Substitutions in a nanobody directed at a ChsH2 OB-fold domain protein

The target, a ChsH2 C-terminal OB-fold domain-containing protein from Variovorax: MTPHSSYTPEFLRFVAARSLRYACCSVCGRVLSFAQRLCSQHPRAALEWLPASGKARLHSFAVYRIAYGPALTPPYAVAVVELEEGPRLTSALTGPDSLHPRIGSALTARFEPSGRLVFSAGSDAAMLNPPSHSD

The starting nanobody: QVQLVESGGGLVQPGGRLRLSCAASGFTSSIRSMQWYRQSPGTERELVAAISSGDGNTDYGDSVKGRFTISRDNAKTTVYLEMNSLKPEDTATYYCSAIDKYGRYWGRGTQVTVSS

This is the structural model for those sequences.
């Protein structure tokens, strides 16, 4: 199975640069989902992409026990996580007990050396925006 | 009622430094992020720096990277902007902004003038 991305190109470009960000309306500040391309109240307003804290909670998950492509070796867990800032996204769970996670548990975002965005229980120093964070 | 109050602006020579402060009060929900913007006459406001509600995930405008540093106090009610190696191009009104679940709030701004 090839992941289908309905996320905006801007979000995907930030992730490719190892930067986890969320969008808000430049006029009203409302936070958008990662699939929204514009604010419903201000459809002509620019979106501003702000750094996310990396904190999230587990909303739902599925464990895949069959290979759906060459990218992932079963078994692995794919989760919908809800960022502290509100929007939800689909990402891999990693770390201890990642195949038996608890709904509602606290998660922290990390970028693996490969550039893959993942979530895990526990808290190491978050390296969410290494190029932008290094100033 | 929500208030954001900036302070620390002023006149400084090129190469100088300033520290801006923004005190937040009256919020009834958690502040998701705080930012500094600036605006010169005849231009749009531009983002200078942003800091998340977490432990210091930050971002900066390209023209200020390496010269400016955003930070928050332990109570997370005050955000700062340390401005080093100031240039005439940094002359602007600097605005504090905060975002919570209800929307975005702005301060009145503080003037920074860098004169040659």
């Amino acid at each position: 199975m090839t992941p289908h991305s309905s996320y905006t190109p801007e979000f995907l470009r930030f992730v490719a640069a190892r930067s986890l960000r969320y969008a808000c309306c430049s006029v009203c500040g409302r936070v958008l989902s990662f699939a929204q391309r514009l604010c419903s109240q201000h459809p002509r307003a620019a979106l501003e992409w702000l750094p996310a804290s990396g904190k999230a909670r587990l909303h739902s998950f599925a464990v895949y026990r069959i290979a759906y492509g060459p990218a992932l070796t079963p078994p692995y867990a794919v989760a919908v996580v809800e960022l502290e800032e509100g929007p939800r996204l689909t990402s891999a769970l990693t770390g201890p007990d990642s195949l038996h996670p608890r709904i509602g548990s606290a998660l922290t975002a990390r970028f693996e050396p490969s550039g893959r965005l993942v979530f895990s229980a526990g808290s190491d120093a978050a390296m969410l925006n290494p190029p932008s964070h290094s100033d | 009622q929500v208030q954001l109050v900036e302070s620390g602006g002023g006149l400084v020579q090129p190469g100088g430094r300033l520290r801006l402060s923004c005190a937040a009060s009256g919020f009834t929900s958690s502040i998701r992020s705080m930012q500094w913007y600036r605006q010169s006459p005849g231009t749009e406001r531009e983002l200078v720096a942003a800091i998340s509600s977490g432990d210091g995930n930050t971002d900066y405008g390209d023209s200020v990277k390496g010269r400016f540093t955003i930070s928050r106090d332990n109570a997370k009610t005050t955000v700062y902007l340390e401005m080093n190696s100031l240039k005439p191009e940094d002359t602007a009104t600097y605005y504090c902004s905060a975002i919570d679940k209800y929307g975005r709030y702005w301060g009145r701004g503080t003037q920074v003038t860098v004169s040659s």

The site comprised target strands bearing Arg21, Tyr22, Cys24, Glu48, Leu50 and Pro51, and loops bearing Cys28, Ala52, Ser53, Glu84 and Glu85. All three nanobody CDRs touched it, as did framework Tyr37, which hydrogen-bonded to target Glu48. Numbering is sequential along each chain, rather than by an antibody scheme. All structures and outcomes here are computed predictions, untested by experiment.

1. S53G + D55V, both in CDR2, greatly improved predicted binding, and this candidate became the working design. Binder Ser53 had hydrogen-bonded to target Glu84, whereas glycine only grazed target Ser53. Binder Asp55 had lacked a steady contact, and valine lay lightly against target Ala126 and Met127. The nanobody also shifted position. Added loop flexibility or the removal of a negative charge near an acidic target loop may have helped, but these sparse contacts did not explain the gain.

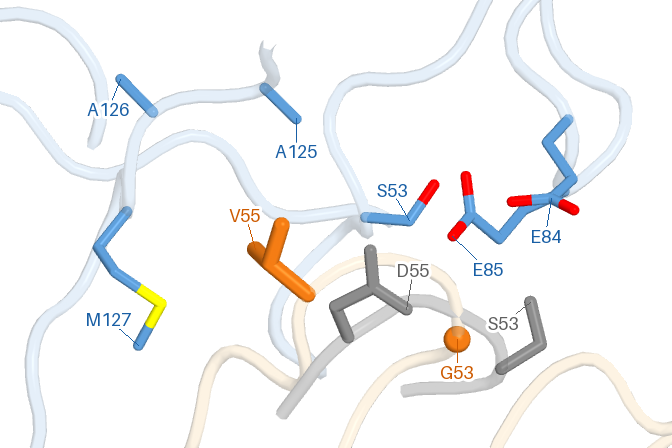
S53G + D55V near target Ser53, Glu84, Ala126 and Met127, with old side chains gray, new ones orange and target residues blue. Dashes in these pictures mark polar contacts in a single prediction; the text counts only contacts that most of the models share.

2. R32A + S33W was predicted to weaken binding severely and was discarded. In CDR1, Arg32 had rested against target Glu85 and hydrogen-bonded to its backbone, while Ser33 had hydrogen-bonded to target Tyr22. The candidate could not be placed reliably on the target. Alanine lacks arginine's reach, and tryptophan may have been too large for the serine's space.

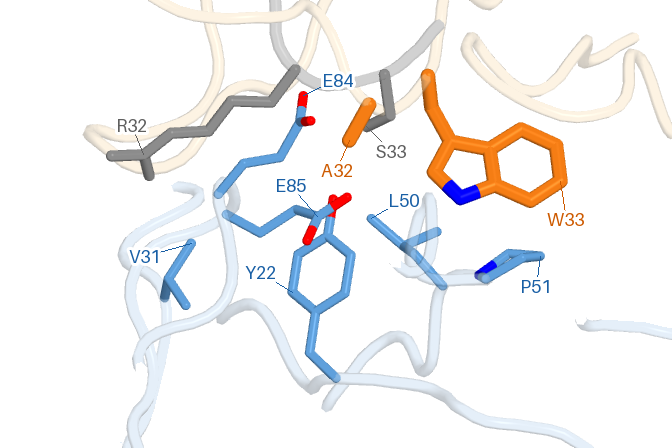
R32A + S33W near target Tyr22, Glu84 and Glu85.

3. S52L + G53Q was far inferior by the score, so the working design stood. Binder Ser52 had packed against target Ser53, which binder Gly53 also brushed. No dependable complex emerged with the larger residues, suggesting that this part of CDR2 approached the target too closely to accommodate them.

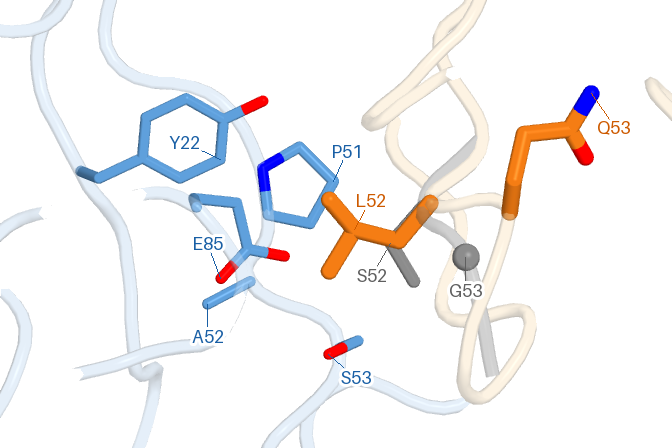
S52L + G53Q, laid onto the earlier design's pose, near target Pro51, Ala52 and Ser53.

4. A50V + G56D sharply reduced predicted binding and was dropped. In CDR2, Ala50 had packed against target Pro51, while Gly56 had no steady partner. The new binding geometry was uncertain. A branched valine might have crowded the proline, or aspartate might have disturbed the loop.

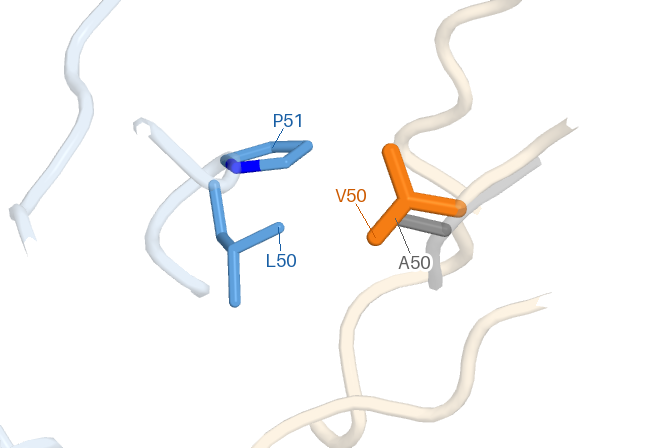
A50V beside target Leu50 and Pro51.

5. R32K + G54S + G56A + K101R was predicted to strengthen binding and became the working design. In CDR1, Lys32 kept the arginine's contacts with target Glu85. In CDR2, Gly54 had merely skimmed target Ser53 and Lys55, but serine hydrogen-bonded to target Glu84 through both backbone and side chain. Binder positions 56 and 101 had no steady contacts before or after. Binder Val55 now packed against target Ser53 and Lys55, although binder Ser33 lost its bond to target Tyr22. Serine's hydroxyl suits a carboxylate partner and was a plausible source of the gain, though its effect was not isolated.

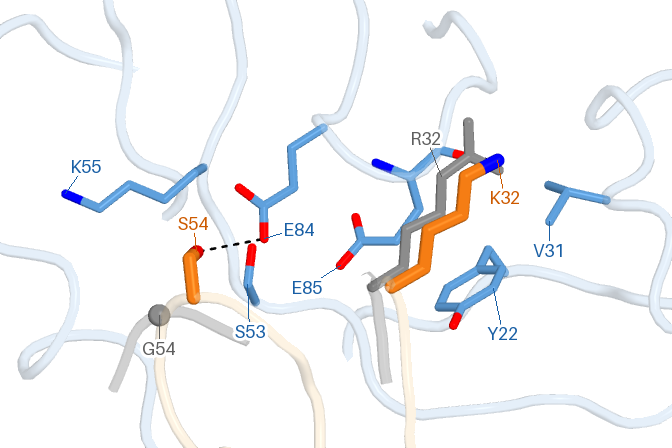
R32K + G54S near target Ser53, Lys55, Glu84 and Glu85.

6. S52N + S54M + D59N + R104K left predicted binding much reduced and was set aside. In the working design, binder Ser54 bonded to target Glu84, and two salt bridges joined binder Asp59 to target Arg21 and CDR3 Arg104 to target Glu48. Methionine removed the hydroxyl, Asn59 removed a charge, and lysine offered less reach than arginine. Asn52 also added bulk beside target Ser53. With no reliable model of the complex, these possible causes could not be separated.

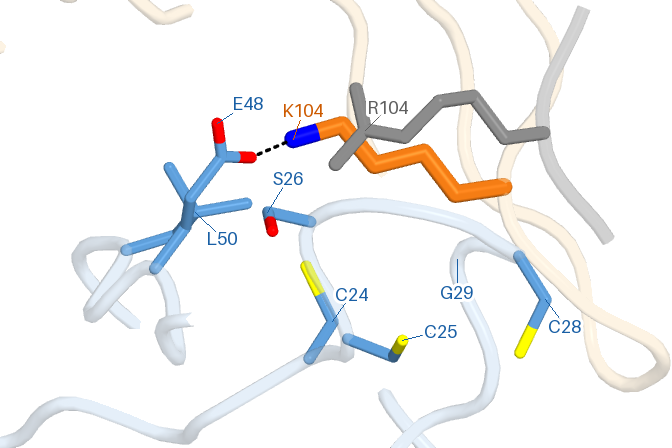
R104K near target Cys28 and Glu48.

7. S52E + S54A + N57D + D59E, all in CDR2, was rejected as far inferior by the score. Binder Asn57 had hydrogen-bonded to the backbone of target Ala52 and Ser53, and aspartate lacks its amide donor. Ala54 removed the hydroxyl that bonded to target Glu84, Glu59 lengthened the partner of target Arg21, and Glu52 put a charge against target Ser53. No convincing pose was found, perhaps partly because added negative charge suited the nearby target glutamates poorly.

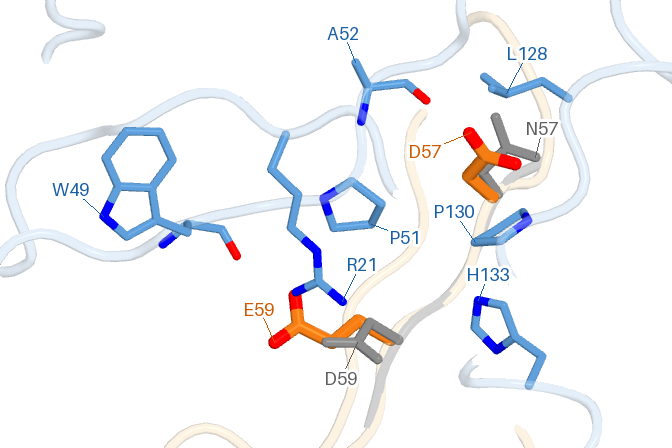
N57D + D59E, laid onto the earlier design's pose, near target Arg21, Pro51 and Ala52.

8. T28S + I99H + Y102H + G103R improved predicted binding and was carried forward as the working design. In CDR3, Ile99 had packed against target Cys24, whereas histidine both packed against and hydrogen-bonded to target Tyr22, as a polar aromatic ring can. Binder His102 and Arg103 grazed target Cys28, Gly29 and Arg30, where their predecessors had made little or no contact. CDR1 position 28 remained without a steady partner.

Elsewhere, binder Ser33 regained its bond to target Tyr22, binder Ser52 added packing against target Ala52, and binder Lys32 lost its hold on target Glu85. Binder Arg101 gained a backbone-to-backbone hydrogen bond with target Val31, and in this design it also formed a salt bridge with target Glu82 and packed against target Gly86. The benefit may therefore have come from a better-seated CDR3 as a whole.

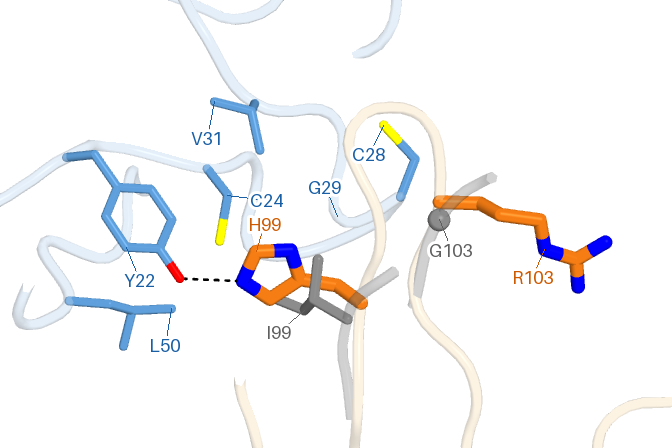
I99H + G103R near target Tyr22, Cys24, Cys28 and Gly29.

9. S54R + R103H was predicted to weaken binding greatly and was not kept. Although arginine might seem a natural partner for target Glu84, binder Arg54 made no steady contact, and both of the serine's hydrogen bonds disappeared. Binder His103 brushed only target Cys28, no longer reaching Gly29 or Arg30. Binder Val55 lost its packing against target Lys55, while binder Lys32 gained contact with target Glu84. A short, well-placed donor apparently served better than a long, charged one.

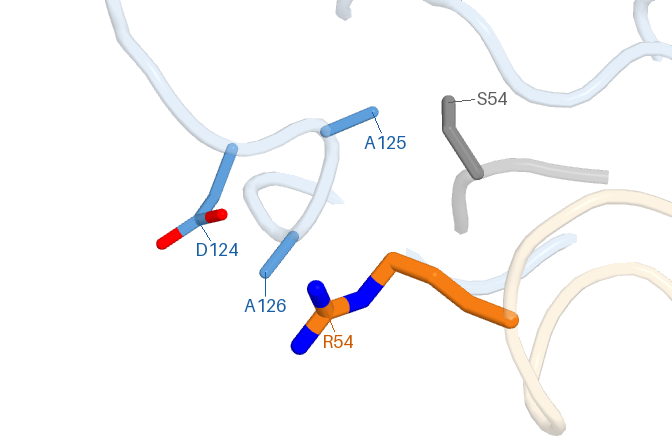
S54R, with the old binder laid onto the new pose, near target Asp124, Ala125 and Ala126.

10. S33R + R101P reduced predicted binding drastically, leaving the working design in place. Binder Ser33 had bonded to target Tyr22, and binder Arg101 had engaged target Val31, Glu82 and Gly86. The candidate had no trustworthy placement. Proline has neither a backbone NH nor a positive charge, and arginine at 33, like tryptophan earlier, may have been too bulky.

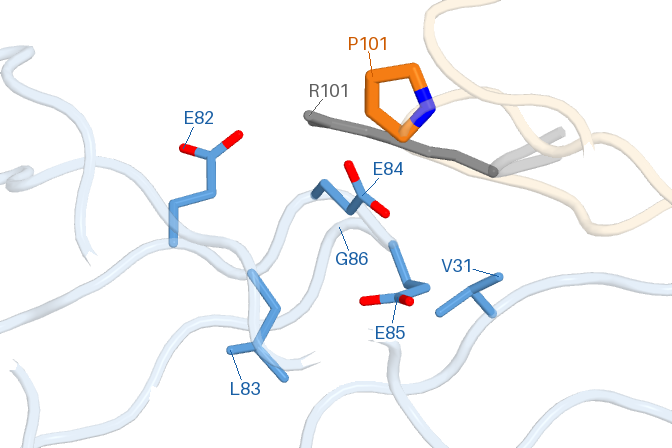
R101P near target Val31, Glu82 and Gly86.

11. S52F + H102F ranked far lower by the score and was discarded. Binder Ser52 had fitted against target Ala52 and Ser53, while binder His102 only skimmed the target's Cys28 to Arg30 loop. The complex could not be modelled with confidence. Crowding at 52 seemed the likelier cause, since position 102 had previously accommodated tyrosine.

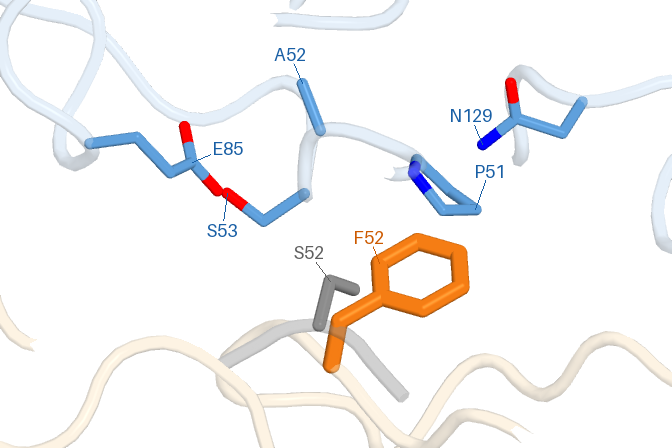
S52F near target Pro51, Ala52 and Ser53.

12. N57I + R101I was predicted to weaken binding substantially and was abandoned. Isoleucine could reproduce neither the side-chain hydrogen bonding of binder Asn57 to the target backbone at Ala52 and Ser53 nor the salt bridge of binder Arg101 with target Glu82. No credible pose resulted, consistent with a need for polar groups at one or both positions.

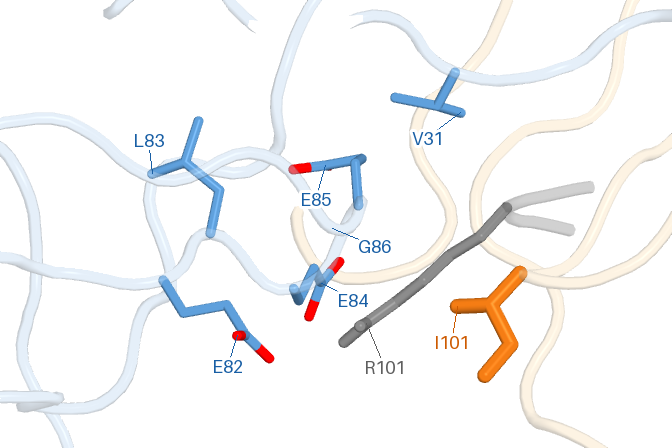
R101I, laid onto the earlier design's pose, near target Val31, Glu82 and Gly86.

13. S52R + G53A + T58D + D59Y greatly reduced predicted binding and was not adopted. Binder positions 52 and 53 grew larger beside target Ser53. Binder Thr58, which had lightly touched target Pro51 and Asn129, became charged, and Tyr59 removed the acid paired with target Arg21. Crowding and the loss of that charge pair could each explain why no reliable arrangement was found.

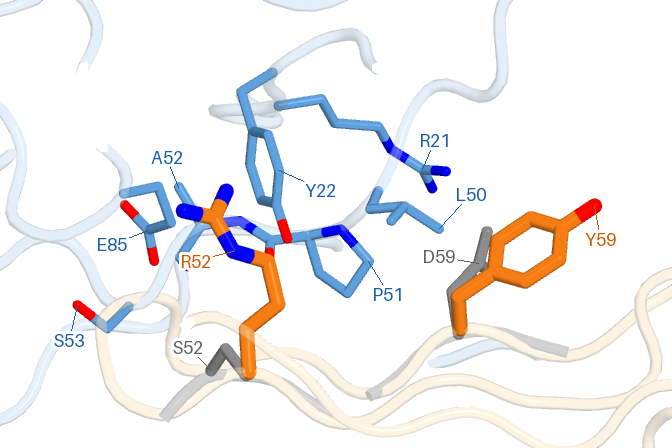
S52R + D59Y, laid onto the earlier design's pose, near target Arg21, Pro51, Ala52 and Ser53.

14. G53R + S54Y + D59E + R104M was much inferior by the score and was rejected. Two large side chains replaced small binder residues beside target Glu84, and Glu59 kept the charge facing target Arg21 but altered its reach. Binder Met104 could in principle retain the backbone bond to target Cys28, but not the salt bridge with target Glu48. The pose was too uncertain to show which change mattered.

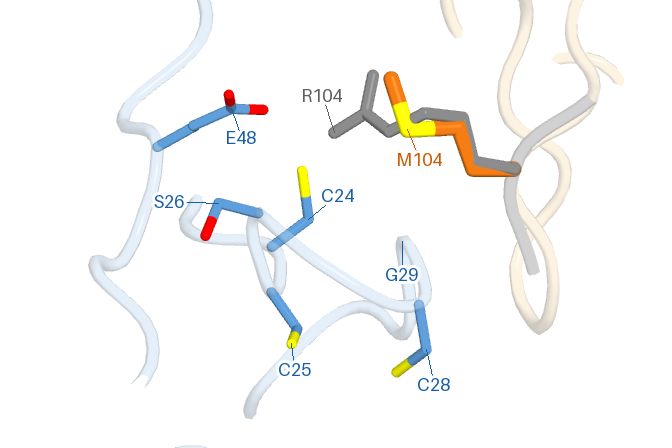
R104M, laid onto the earlier design's pose, near target Cys28 and Glu48.

15. D59Q + H99F strongly reduced predicted binding, and the working design was retained. Binder Gln59 still packed against target Arg21 and Pro51, but a neutral hydrogen bond replaced the salt bridge. Binder Phe99, whose ring lacks histidine's nitrogens, left target Tyr22 and packed against target Cys24 and Leu50. Binder Arg101 also lost its contacts with target Val31, Glu82 and Gly86, suggesting that His99 had helped to position CDR3.

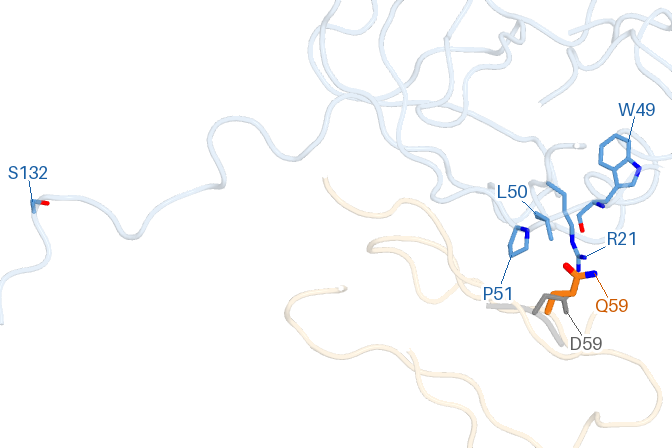
D59Q near target Arg21 and Pro51.

Candidate 8 was the best overall, combining the substitutions of candidates 1, 5 and 8. Its predicted binding was far better than that of the starting nanobody, and its interface was modelled with confidence.

The final sequence: QVQLVESGGGLVQPGGRLRLSCAASGFSSSIKSMQWYRQSPGTERELVAAISGSVANTDYGDSVKGRFTISRDNAKTTVYLEMNSLKPEDTATYYCSAHDRHRRYWGRGTQVTVSS

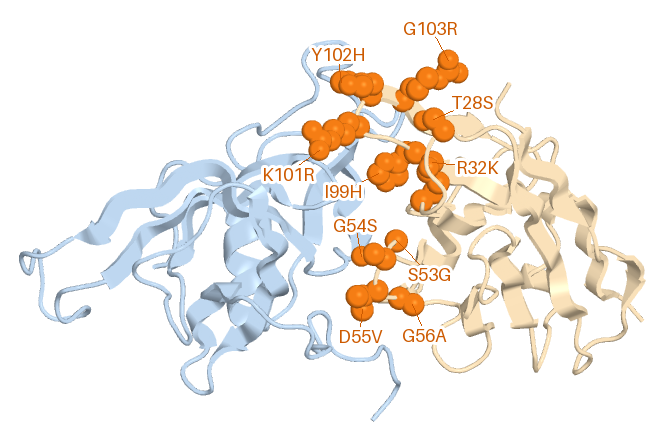
The whole final complex, with the target pale blue, the binder pale orange and side chains that differ from the start as orange spheres.

For this target, the predictions favor a compact CDR2 and well-placed polar groups, although every substitution was tried in combination. On the binder, they favor small residues at 50, 52 and 53 against target Pro51 to Ser53, a short hydroxyl at 54 for target Glu84, valine at 55 against target Ser53 and Lys55, and an amide at 57 for the target backbone. Binder Ser33 and His99 suit target Tyr22. The preferred charge pairs join binder Asp59, Arg101 and Arg104 to target Arg21, Glu82 and Glu48, respectively, with the two arginines also making backbone bonds to target Val31 and Cys28. Binder Gln35, Tyr37 and Tyr60, never varied, complete the interface at target Leu50, Glu48 and Ser132. The predictions disfavor bulk at binder positions 33 and 52 to 54, extra acidic residues in CDR2, and neutral or hydrophobic replacements for the residues that form salt bridges and side-chain hydrogen bonds.